# A helical minibinder against a putative pterin-4-alpha-carbinolamine dehydratase

## The starting interface

We begin with a 65-residue helical minibinder, which sat with its second and third helices against a largely helical face of its target, a putative pterin-4-alpha-carbinolamine dehydratase from Alphaproteobacteria. Every structure and outcome here was computed rather than measured, so experiments might tell a different story.

The target sequence: MKNEPLDRSAIIAGLVPLKDWQLTPEDVLPQVIEKNYTFKDFNAAFGFMGRVALMAERANHHPEFHNRYRQVTIRWATHSVRGITALDLEMAKICDQLATDSGIKA

The starting binder: DELEEFFEEVEKEVLKELDDPKFKEMARKILKELLKFAKKNKITLKTAKKALKIFVELFLDAVRQ

Structure prediction before any mutation:
């Protein structure tokens, strides 16, 4: 079940509890879910990315990152099934939790 | 412990690639916090080795811009 690609209605339903995650428009391939985060500063952004990298590697499931200063874009998809799976939604939730807890504080 | 030793090795390698004291201190702080996070979440040494290879590459690319 976790490796099975979700249909679009299931993805949309899974995104309801996740704030500001966007699903690729229906007519655009490949399908991804994406969120843009803005952090306090560069250190907080990289602290977040480091934590995501550790959790992604533990799950053996990796996102696409893009960083500019304190902004981070994260995209999830399951390339082996050419779609979005329950694991992608789980990782998006983890990313939100890490972003809330993230911050390299003095 | 092995995880701490690995993070120390990563720190030394990253600091060798940086000239600016500002970026050196930034790297130290981030790696210190990542070690605490890895211990809290029981990240294995094998997992940390794979994840930090990618993270260091991204960090060095970002600071060189």
């Amino acid at each position: 079940m976790k490796n099975e690609p979700l249909d679009r209605s299931a993805i949309i339903a899974g995104l309801v509890p996740l704030k500001d995650w966007q699903l690729t428009p229906e007519d655009v391939l490949p399908q991804v879910i994406e969120k843009n985060y803005t952090f306090k500063d560069f250190n907080a952004a990289f602290g977040f990315m480091g934590r995501v990298a550790l959790m992604a590697e533990r799950a053996n499931h990796h996102p696409e990152f893009h960083n500019r200063y304190r902004q981070v874009t994260i995209r999830w998809a399951t390339h082996s099934v050419r779609g979005i799976t329950a694991l992608d939604l789980e990782m998006a939730k983890i990313c939100d939790q890490l972003a809330t807890d993230s911050g390299i504080k003095a | 412990d092995e995880l701490e030793e690995f993070f120390e090795e990563v720190e030394k390698e990253v600091l060798k690639e940086l000239d600016d004291p500002k970026f050196k201190e930034m790297a130290r702080k981030i790696l210190k916090e990542l070690l605490k996070f890895a211990k809290k979440n029981k990240i294995t040494l094998k997992t940390a080795k794979k994840a930090l290879k990618i993270f260091v590459e991204l960090f060095l690319d970002a600071v060189r811009q």

On binder helix 2, Met26 rested against the target's Phe42 and Asn43, Leu34 against its Gly50 and Arg51, and Phe37 among its Arg51, Leu54, Met55 and Leu98. The binder's Asn41, Ile43 and Thr47 gathered around the target's Arg58. Along helix 3, Ala51 faced the target's Ala53, Leu54 and Glu57, while Phe55, Leu58, Phe59, Ala62 and Val63 covered a patch that included the target's Phe42, Phe46 and Phe65.

A script chose the edits, all in the binder. Each mutant was built from the best design so far, the incumbent, and compared with it.

## Helix 2 and the rim of the site

The first mutant had phenylalanine in place of Met26 and tyrosine in place of Leu34, and at a quick pass the prediction was much poorer binding. No reliable complex emerged, so we have no new contacts to read. Leu34 had lain over the target's Gly50, where helices can approach closely, and Met26 against its Phe42 and Asn43. Rigid rings may have been too bulky for these spaces, though either edit could have been responsible.

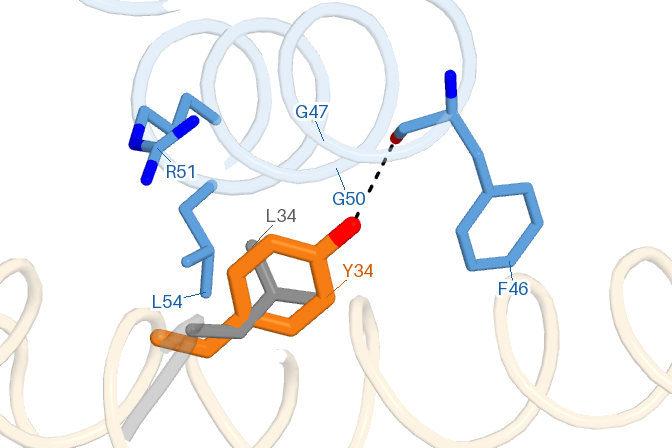
Tyrosine in place of Leu34 near the target's Gly50, Arg51 and Leu54, with the old side chain gray, the new one orange and target residues blue. In every panel, a dashed line is a polar contact in that particular model; the discussion ignores those that don't recur across predictions.

Next came glycine in place of Lys50, and the bottom line was that predicted binding was unaffected. The helix 3 lysine had leaned on the target's Glu57, which glycine hardly reached. Opposite charges look attractive, but an exposed pair competes with water, and this one apparently contributed little. The starting design remained the incumbent.

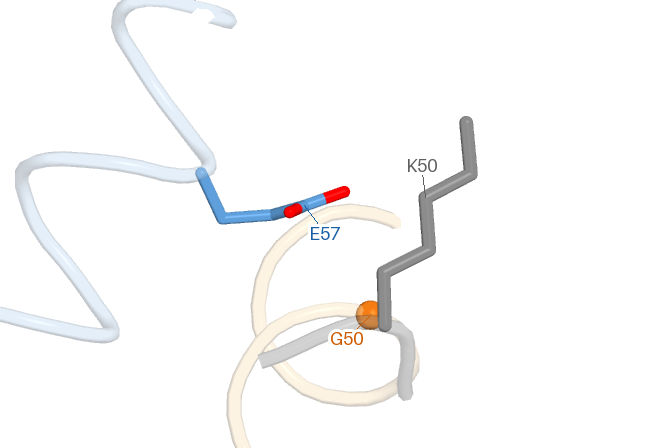
Glycine in place of Lys50, beside the target's Glu57.

The modeled complex suggested that arginine in place of Lys29, together with leucine in place of Glu33, loosened binding. Arg29 grazed the target's Asn43, as lysine had, and also its Ala106. Leu33 settled against the target's Arg51, which glutamate had only brushed, and the binder's Leu34 gained the target's Leu54. Why would more contact fare worse? Losing a negative charge near Arg51 while adding arginine nearby may have been unfavorable, but the edits were not separated.

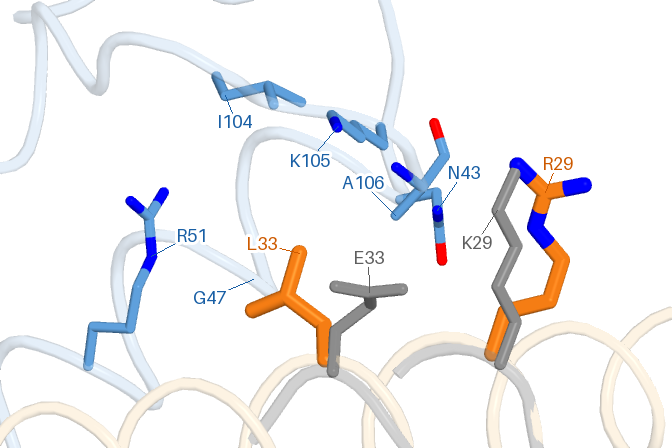
Leucine in place of Glu33 and arginine in place of Lys29, with target residues including Asn43, Arg51 and Ala106.

A mutant with glutamate in place of Asp19 and valine in place of Lys29 was predicted to be about as effective a binder as the incumbent. Loop position 19 had no lasting target contact either way, and valine skimmed the target's Asn43 just as lysine had. The binder's Phe59 picked up the target's Phe42 without evident benefit, and neither edit was kept.

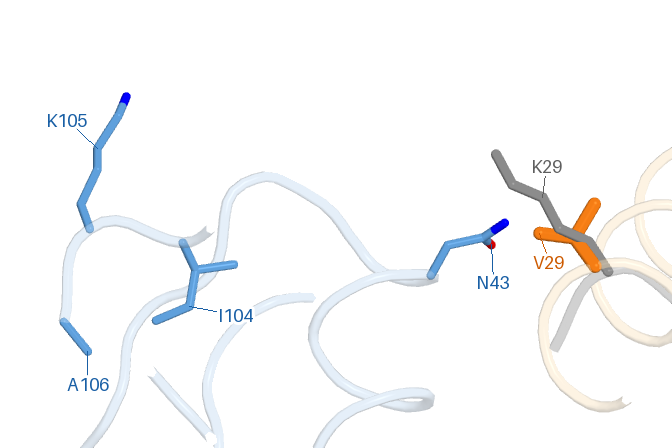
Valine in place of Lys29, near the target's Asn43, Ile104, Lys105 and Ala106.

With aspartate in place of Asn41, the target was engaged less well in the model. At the end of helix 2, asparagine had made a backbone hydrogen bond with the target's Arg58. Aspartate lost it and made only glancing contact with Arg58 and Met55. An acid near arginine sounds promising, but the neutral amide apparently supported a geometry that the carboxylate did not.

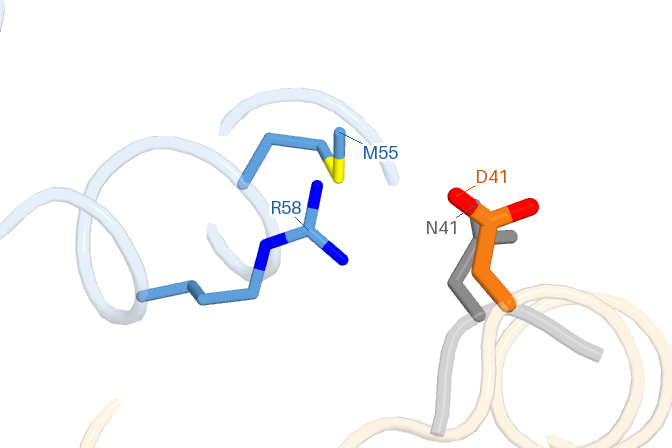
Aspartate in place of Asn41, near the target's Met55 and Arg58.

## Around the target's Gly50 and Leu54

On a quick pass, isoleucine in place of Ala38 with histidine in place of Ala51 seemed to hurt predicted binding severely, leaving no dependable pose. Ala38 had been just within reach of the target's Leu54, and Ala51 had fitted against its Ala53, Leu54 and Glu57. Small residues let helices sit close, so enlarging one or both probably crowded the interface.

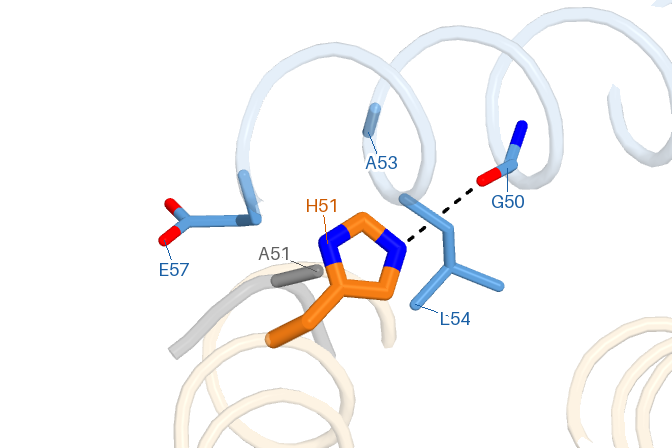
Histidine in place of Ala51, with the target's Gly50, Ala53, Leu54 and Glu57.

For threonine in place of Leu34, the bottom line was far poorer predicted binding. Leucine had covered the target's Gly50 and Arg51, whereas threonine rested on its Leu54 instead, and the binder's Leu58 gained the target's Phe46. Threonine is shorter, more polar and less comfortable in a helix, so it plausibly left the surface over Gly50 poorly filled. Taken with the tyrosine mutant, this hinted at a need for a medium-sized aliphatic side chain.

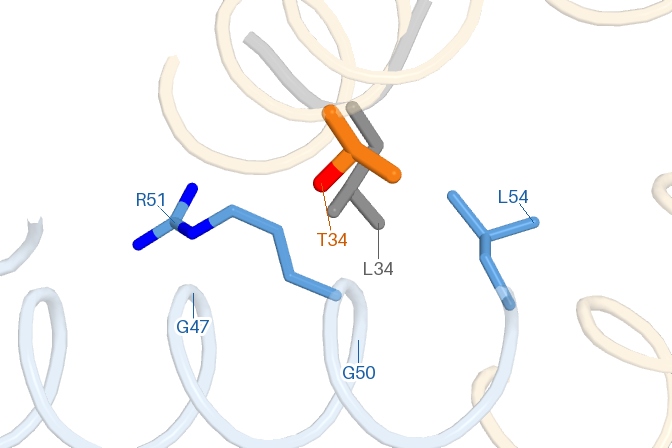
Threonine in place of Leu34, with the target's Gly47, Gly50, Arg51 and Leu54.

## From the target's Asn43 to its Arg58

The modeled complex suggested that serine in place of Met26 tightened binding. Methionine had lain against the target's Phe42 and Asn43, while serine formed a hydrogen bond to Asn43. Around it, the binder's Phe23 gained the target's Phe42, Ile30 gained Phe46 and Leu34 gained Leu54, although Val63 lost Phe42. My reading is that a small hydroxyl suited the polar asparagine and let helix 2 settle more snugly. This mutant became the incumbent.

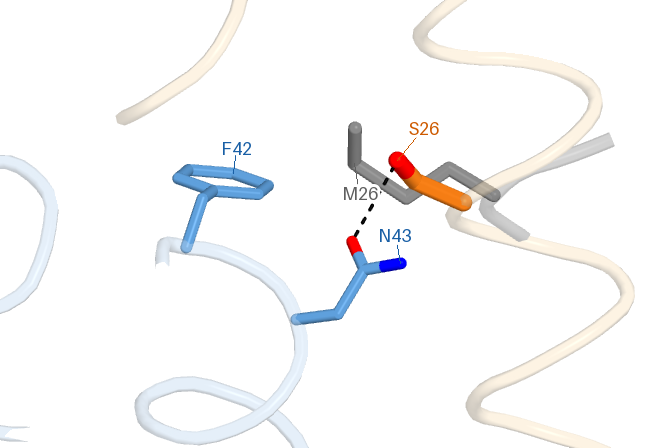
Serine in place of Met26, beside the target's Phe42 and Asn43.

Built on that incumbent, a mutant with glutamate in place of Ile30 and leucine in place of Ile43 was predicted to be a much weaker binder. The model could not place it with confidence. Ile30 had rested on the target's Asn43 and Phe46, and the loop residue Ile43 on its Arg58. Burying a charge against a phenyl ring seems the likelier problem, but the loop edit cannot be cleared.

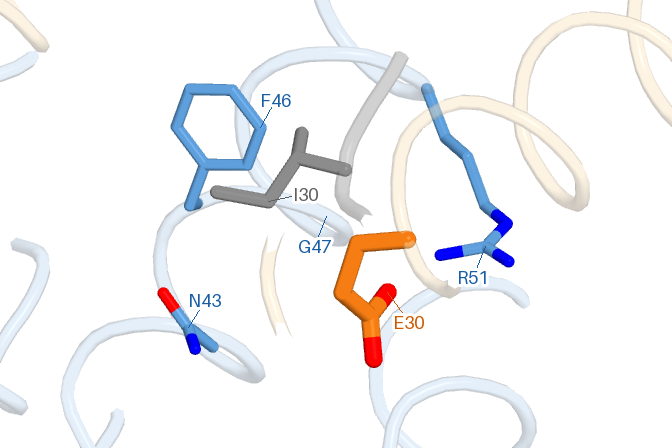
Glutamate in place of Ile30, with the target's Asn43, Phe46, Gly47 and Arg51.

With glutamine in place of Asn41 and glycine in place of Lys50, the target was engaged better in the prediction. Glutamine preserved the backbone hydrogen bond with the target's Arg58, glycine gave up most of the contact with its Glu57, and the binder's Leu34 lost the target's Leu54. Those contacts do not explain the gain. Glycine alone had been neutral earlier, which points toward the longer amide, but glutamine was never tested alone. Both edits joined Ser26 in the new incumbent.

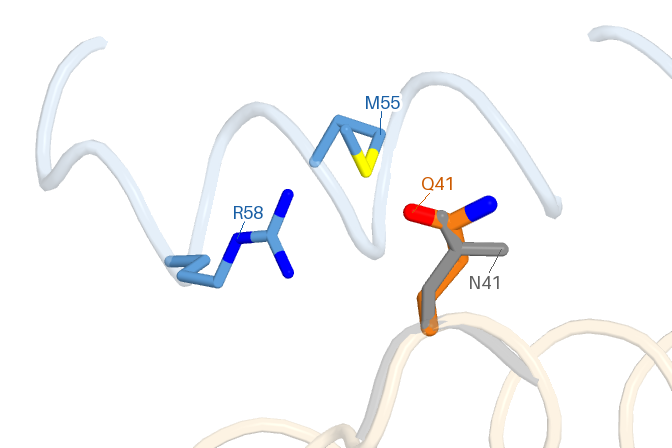
Glutamine in place of Asn41, near the target's Met55 and Arg58.

A quick pass on leucine in place of Ala48 predicted a large loss of binding, with no trustworthy pose. This helix 3 alanine had only just touched the target's Leu54. Light contact evidently did not mean spare room, and leucine may have collided with the target or disturbed the packing of the binder's own helices.

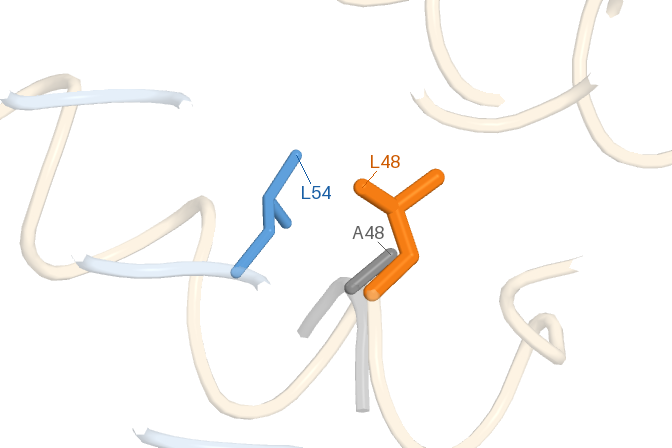
Leucine in place of Ala48, near the target's Leu54.

## The binder's face toward Asn43 and Phe46

The bottom line on serine in place of Asp20 with valine in place of Lys29 was essentially unchanged predicted binding. Loop position 20 made no steady contact before or after, and position 29 again only brushed the target's Asn43. The binder's Ser26 added contact with the target's Phe42, but the incumbent stood.

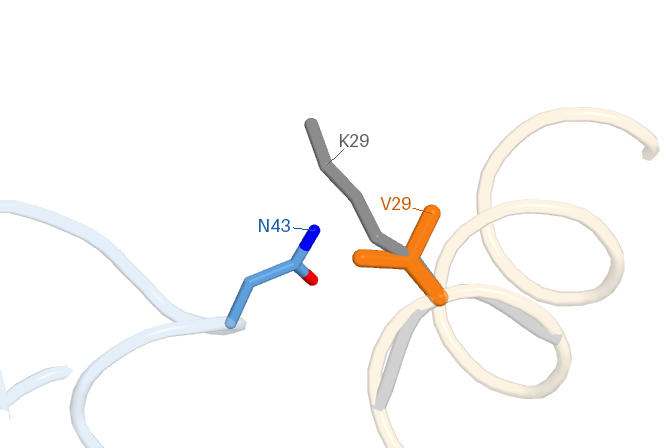
Valine in place of Lys29, beside the target's Asn43.

The modeled complex suggested that valine in place of Ile30 did not appreciably change binding. Valine kept isoleucine's contacts with the target's Asn43 and Phe46, and the binder's Ser26 again reached Phe42. A branched hydrophobic residue one carbon smaller appeared sufficient, though it was not adopted.

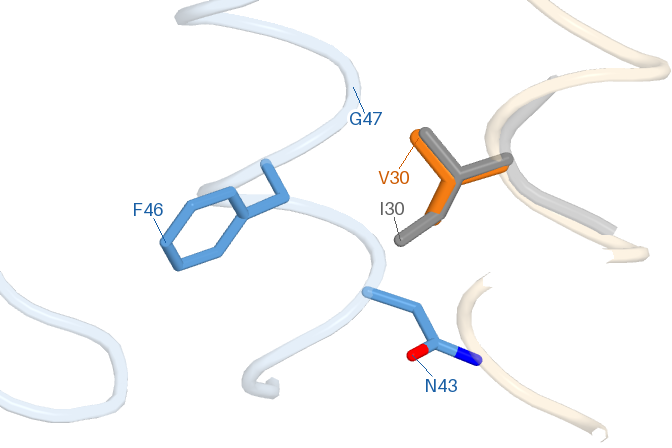
Valine in place of Ile30, with the target's Asn43, Phe46 and Gly47.

A mutant combining valine in place of Ile30 with valine in place of Thr47 was predicted to bind about as well as the incumbent. Positions 26 and 30 behaved as in the previous mutant, and Val47 lay against the target's Glu57 and Arg58, as threonine had. These two side chains have nearly the same shape, which may be why the contact survived. Neither edit was carried forward.

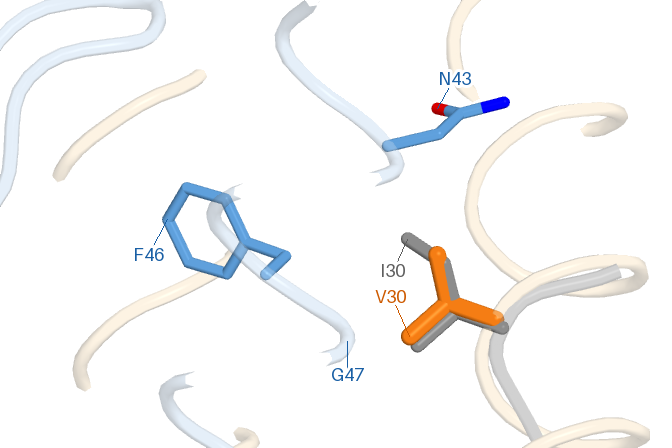
Valine in place of Ile30 in the double mutant, near the target's Asn43, Phe46 and Gly47.

With serine in place of Ile30, the modeled binder engaged the target far worse. Serine still touched the target's Phe46 and made a hydrogen bond to its Asn43, while the binder's Leu34 regained the target's Leu54. So the residue that had helped at position 26 hurt one helical turn away. Given the valine and glutamate mutants, position 30 probably needed nonpolar bulk over Phe46, and a hydrogen bond was no substitute.

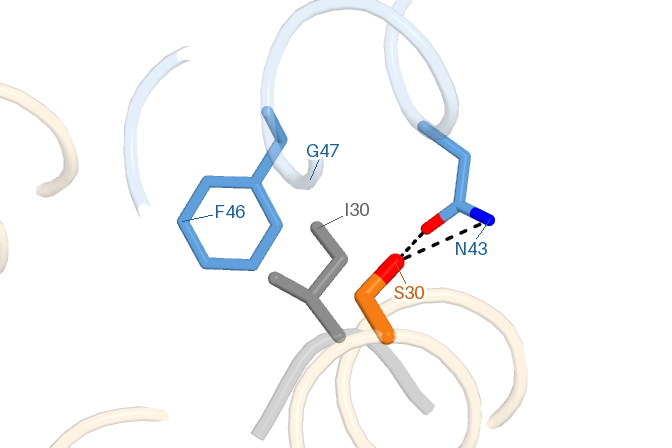
Serine in place of Ile30, with the target's Asn43, Phe46 and Gly47.

## The binder's periphery

At a quick pass, threonine in place of Val14 with alanine in place of Lys29 seemed neutral for predicted binding. Position 14, on helix 1, stayed clear of the target, and alanine grazed the target's Asn43 as lysine had. The lysine side chain thus appeared dispensable, but the incumbent was retained.

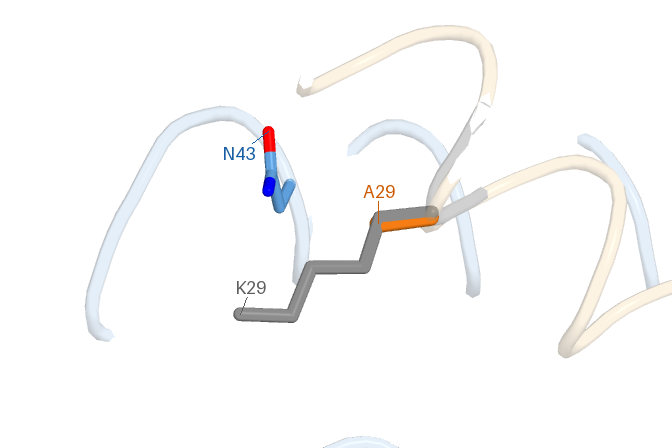
Alanine in place of Lys29, near the target's Asn43.

For alanine in place of both Glu8 and Leu15, the bottom line was no real change in computed binding. Both sat on helix 1, without sustained target contact before or after, and alanine generally suits a helix. These edits were also set aside.

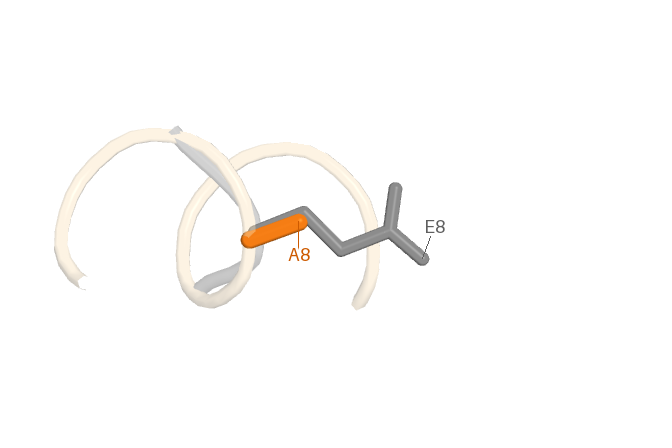
Alanine in place of Glu8, with no target residue close enough to be drawn.

The modeled complex suggested that valine in place of Thr47, now on its own, left binding about where it was. It held the same contacts with the target's Glu57 and Arg58. The threonine hydroxyl therefore seemed unnecessary, even beside two charged residues, and the incumbent stayed.

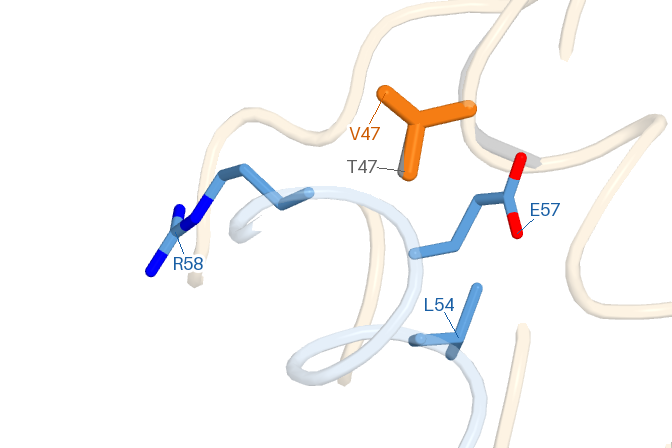
Valine in place of Thr47, with the target's Leu54, Glu57 and Arg58.

A mutant with asparagine in place of the binder's own Glu57 was predicted to be a roughly equal binder. Neither side chain at this helix 3 position held a contact with the target, so removing the charge presumably mattered little. The edit was not kept.

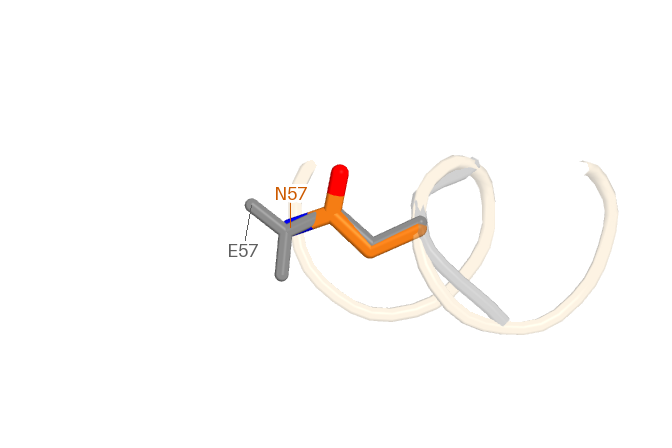
Asparagine in place of the binder's Glu57, with no target residue near enough to be drawn.

## What this surface wants

The best design overall carried serine in place of Met26, glutamine in place of Asn41 and glycine in place of Lys50. It was predicted to bind far better than the starting design, with a confidently modeled interface.

Its sequence: DELEEFFEEVEKEVLKELDDPKFKESARKILKELLKFAKKQKITLKTAKGALKIFVELFLDAVRQ

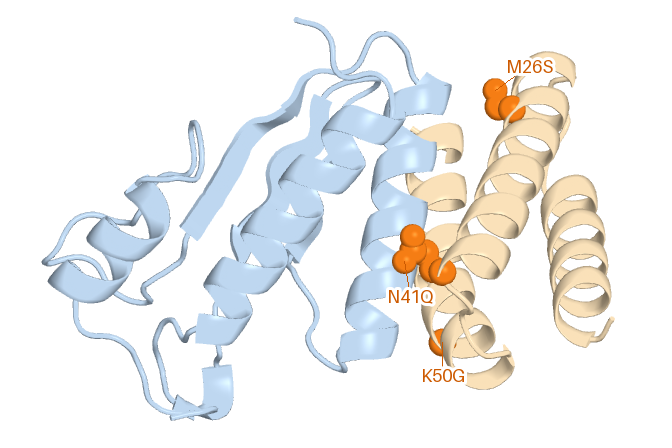
The whole final complex, with the target pale blue, the binder pale orange and the side chains that differ from the start as orange spheres.

The predictions favored a close-fitting, mostly hydrophobic interface with a polar contact toward each end. They preferred serine at binder position 26, bonding to the target's Asn43, and a neutral amide at 41 by its Arg58, with glutamine in the best design. Between these, they favored isoleucine or valine at 30 over the target's Phe46, and leucine at 34 over its Gly50 and Arg51. Threonine and valine served equally at 47.

The binder's Phe23, Phe55, Leu58, Phe59 and Ala62 covered the target's aromatic patch of Phe42, Phe46 and Phe65, and the binder's Phe37 lay by the target's Leu54 and Met55. None of these was varied, so their importance rests on contacts alone. Helix 1, the loop after it and positions 29, 50 and 57 looked largely tolerant.

The predictions argued against polar residues at 30, threonine at 34, aspartate at 41 and extra bulk at 48. With less certainty, since the edits came in pairs, they also discouraged aromatics at 26 and 34, larger residues at 38 and 51, and arginine at 29 combined with leucine at 33. Above all, they favored side chains whose size and polarity matched the surface beneath them, since an added contact alone was no assurance of better predicted binding.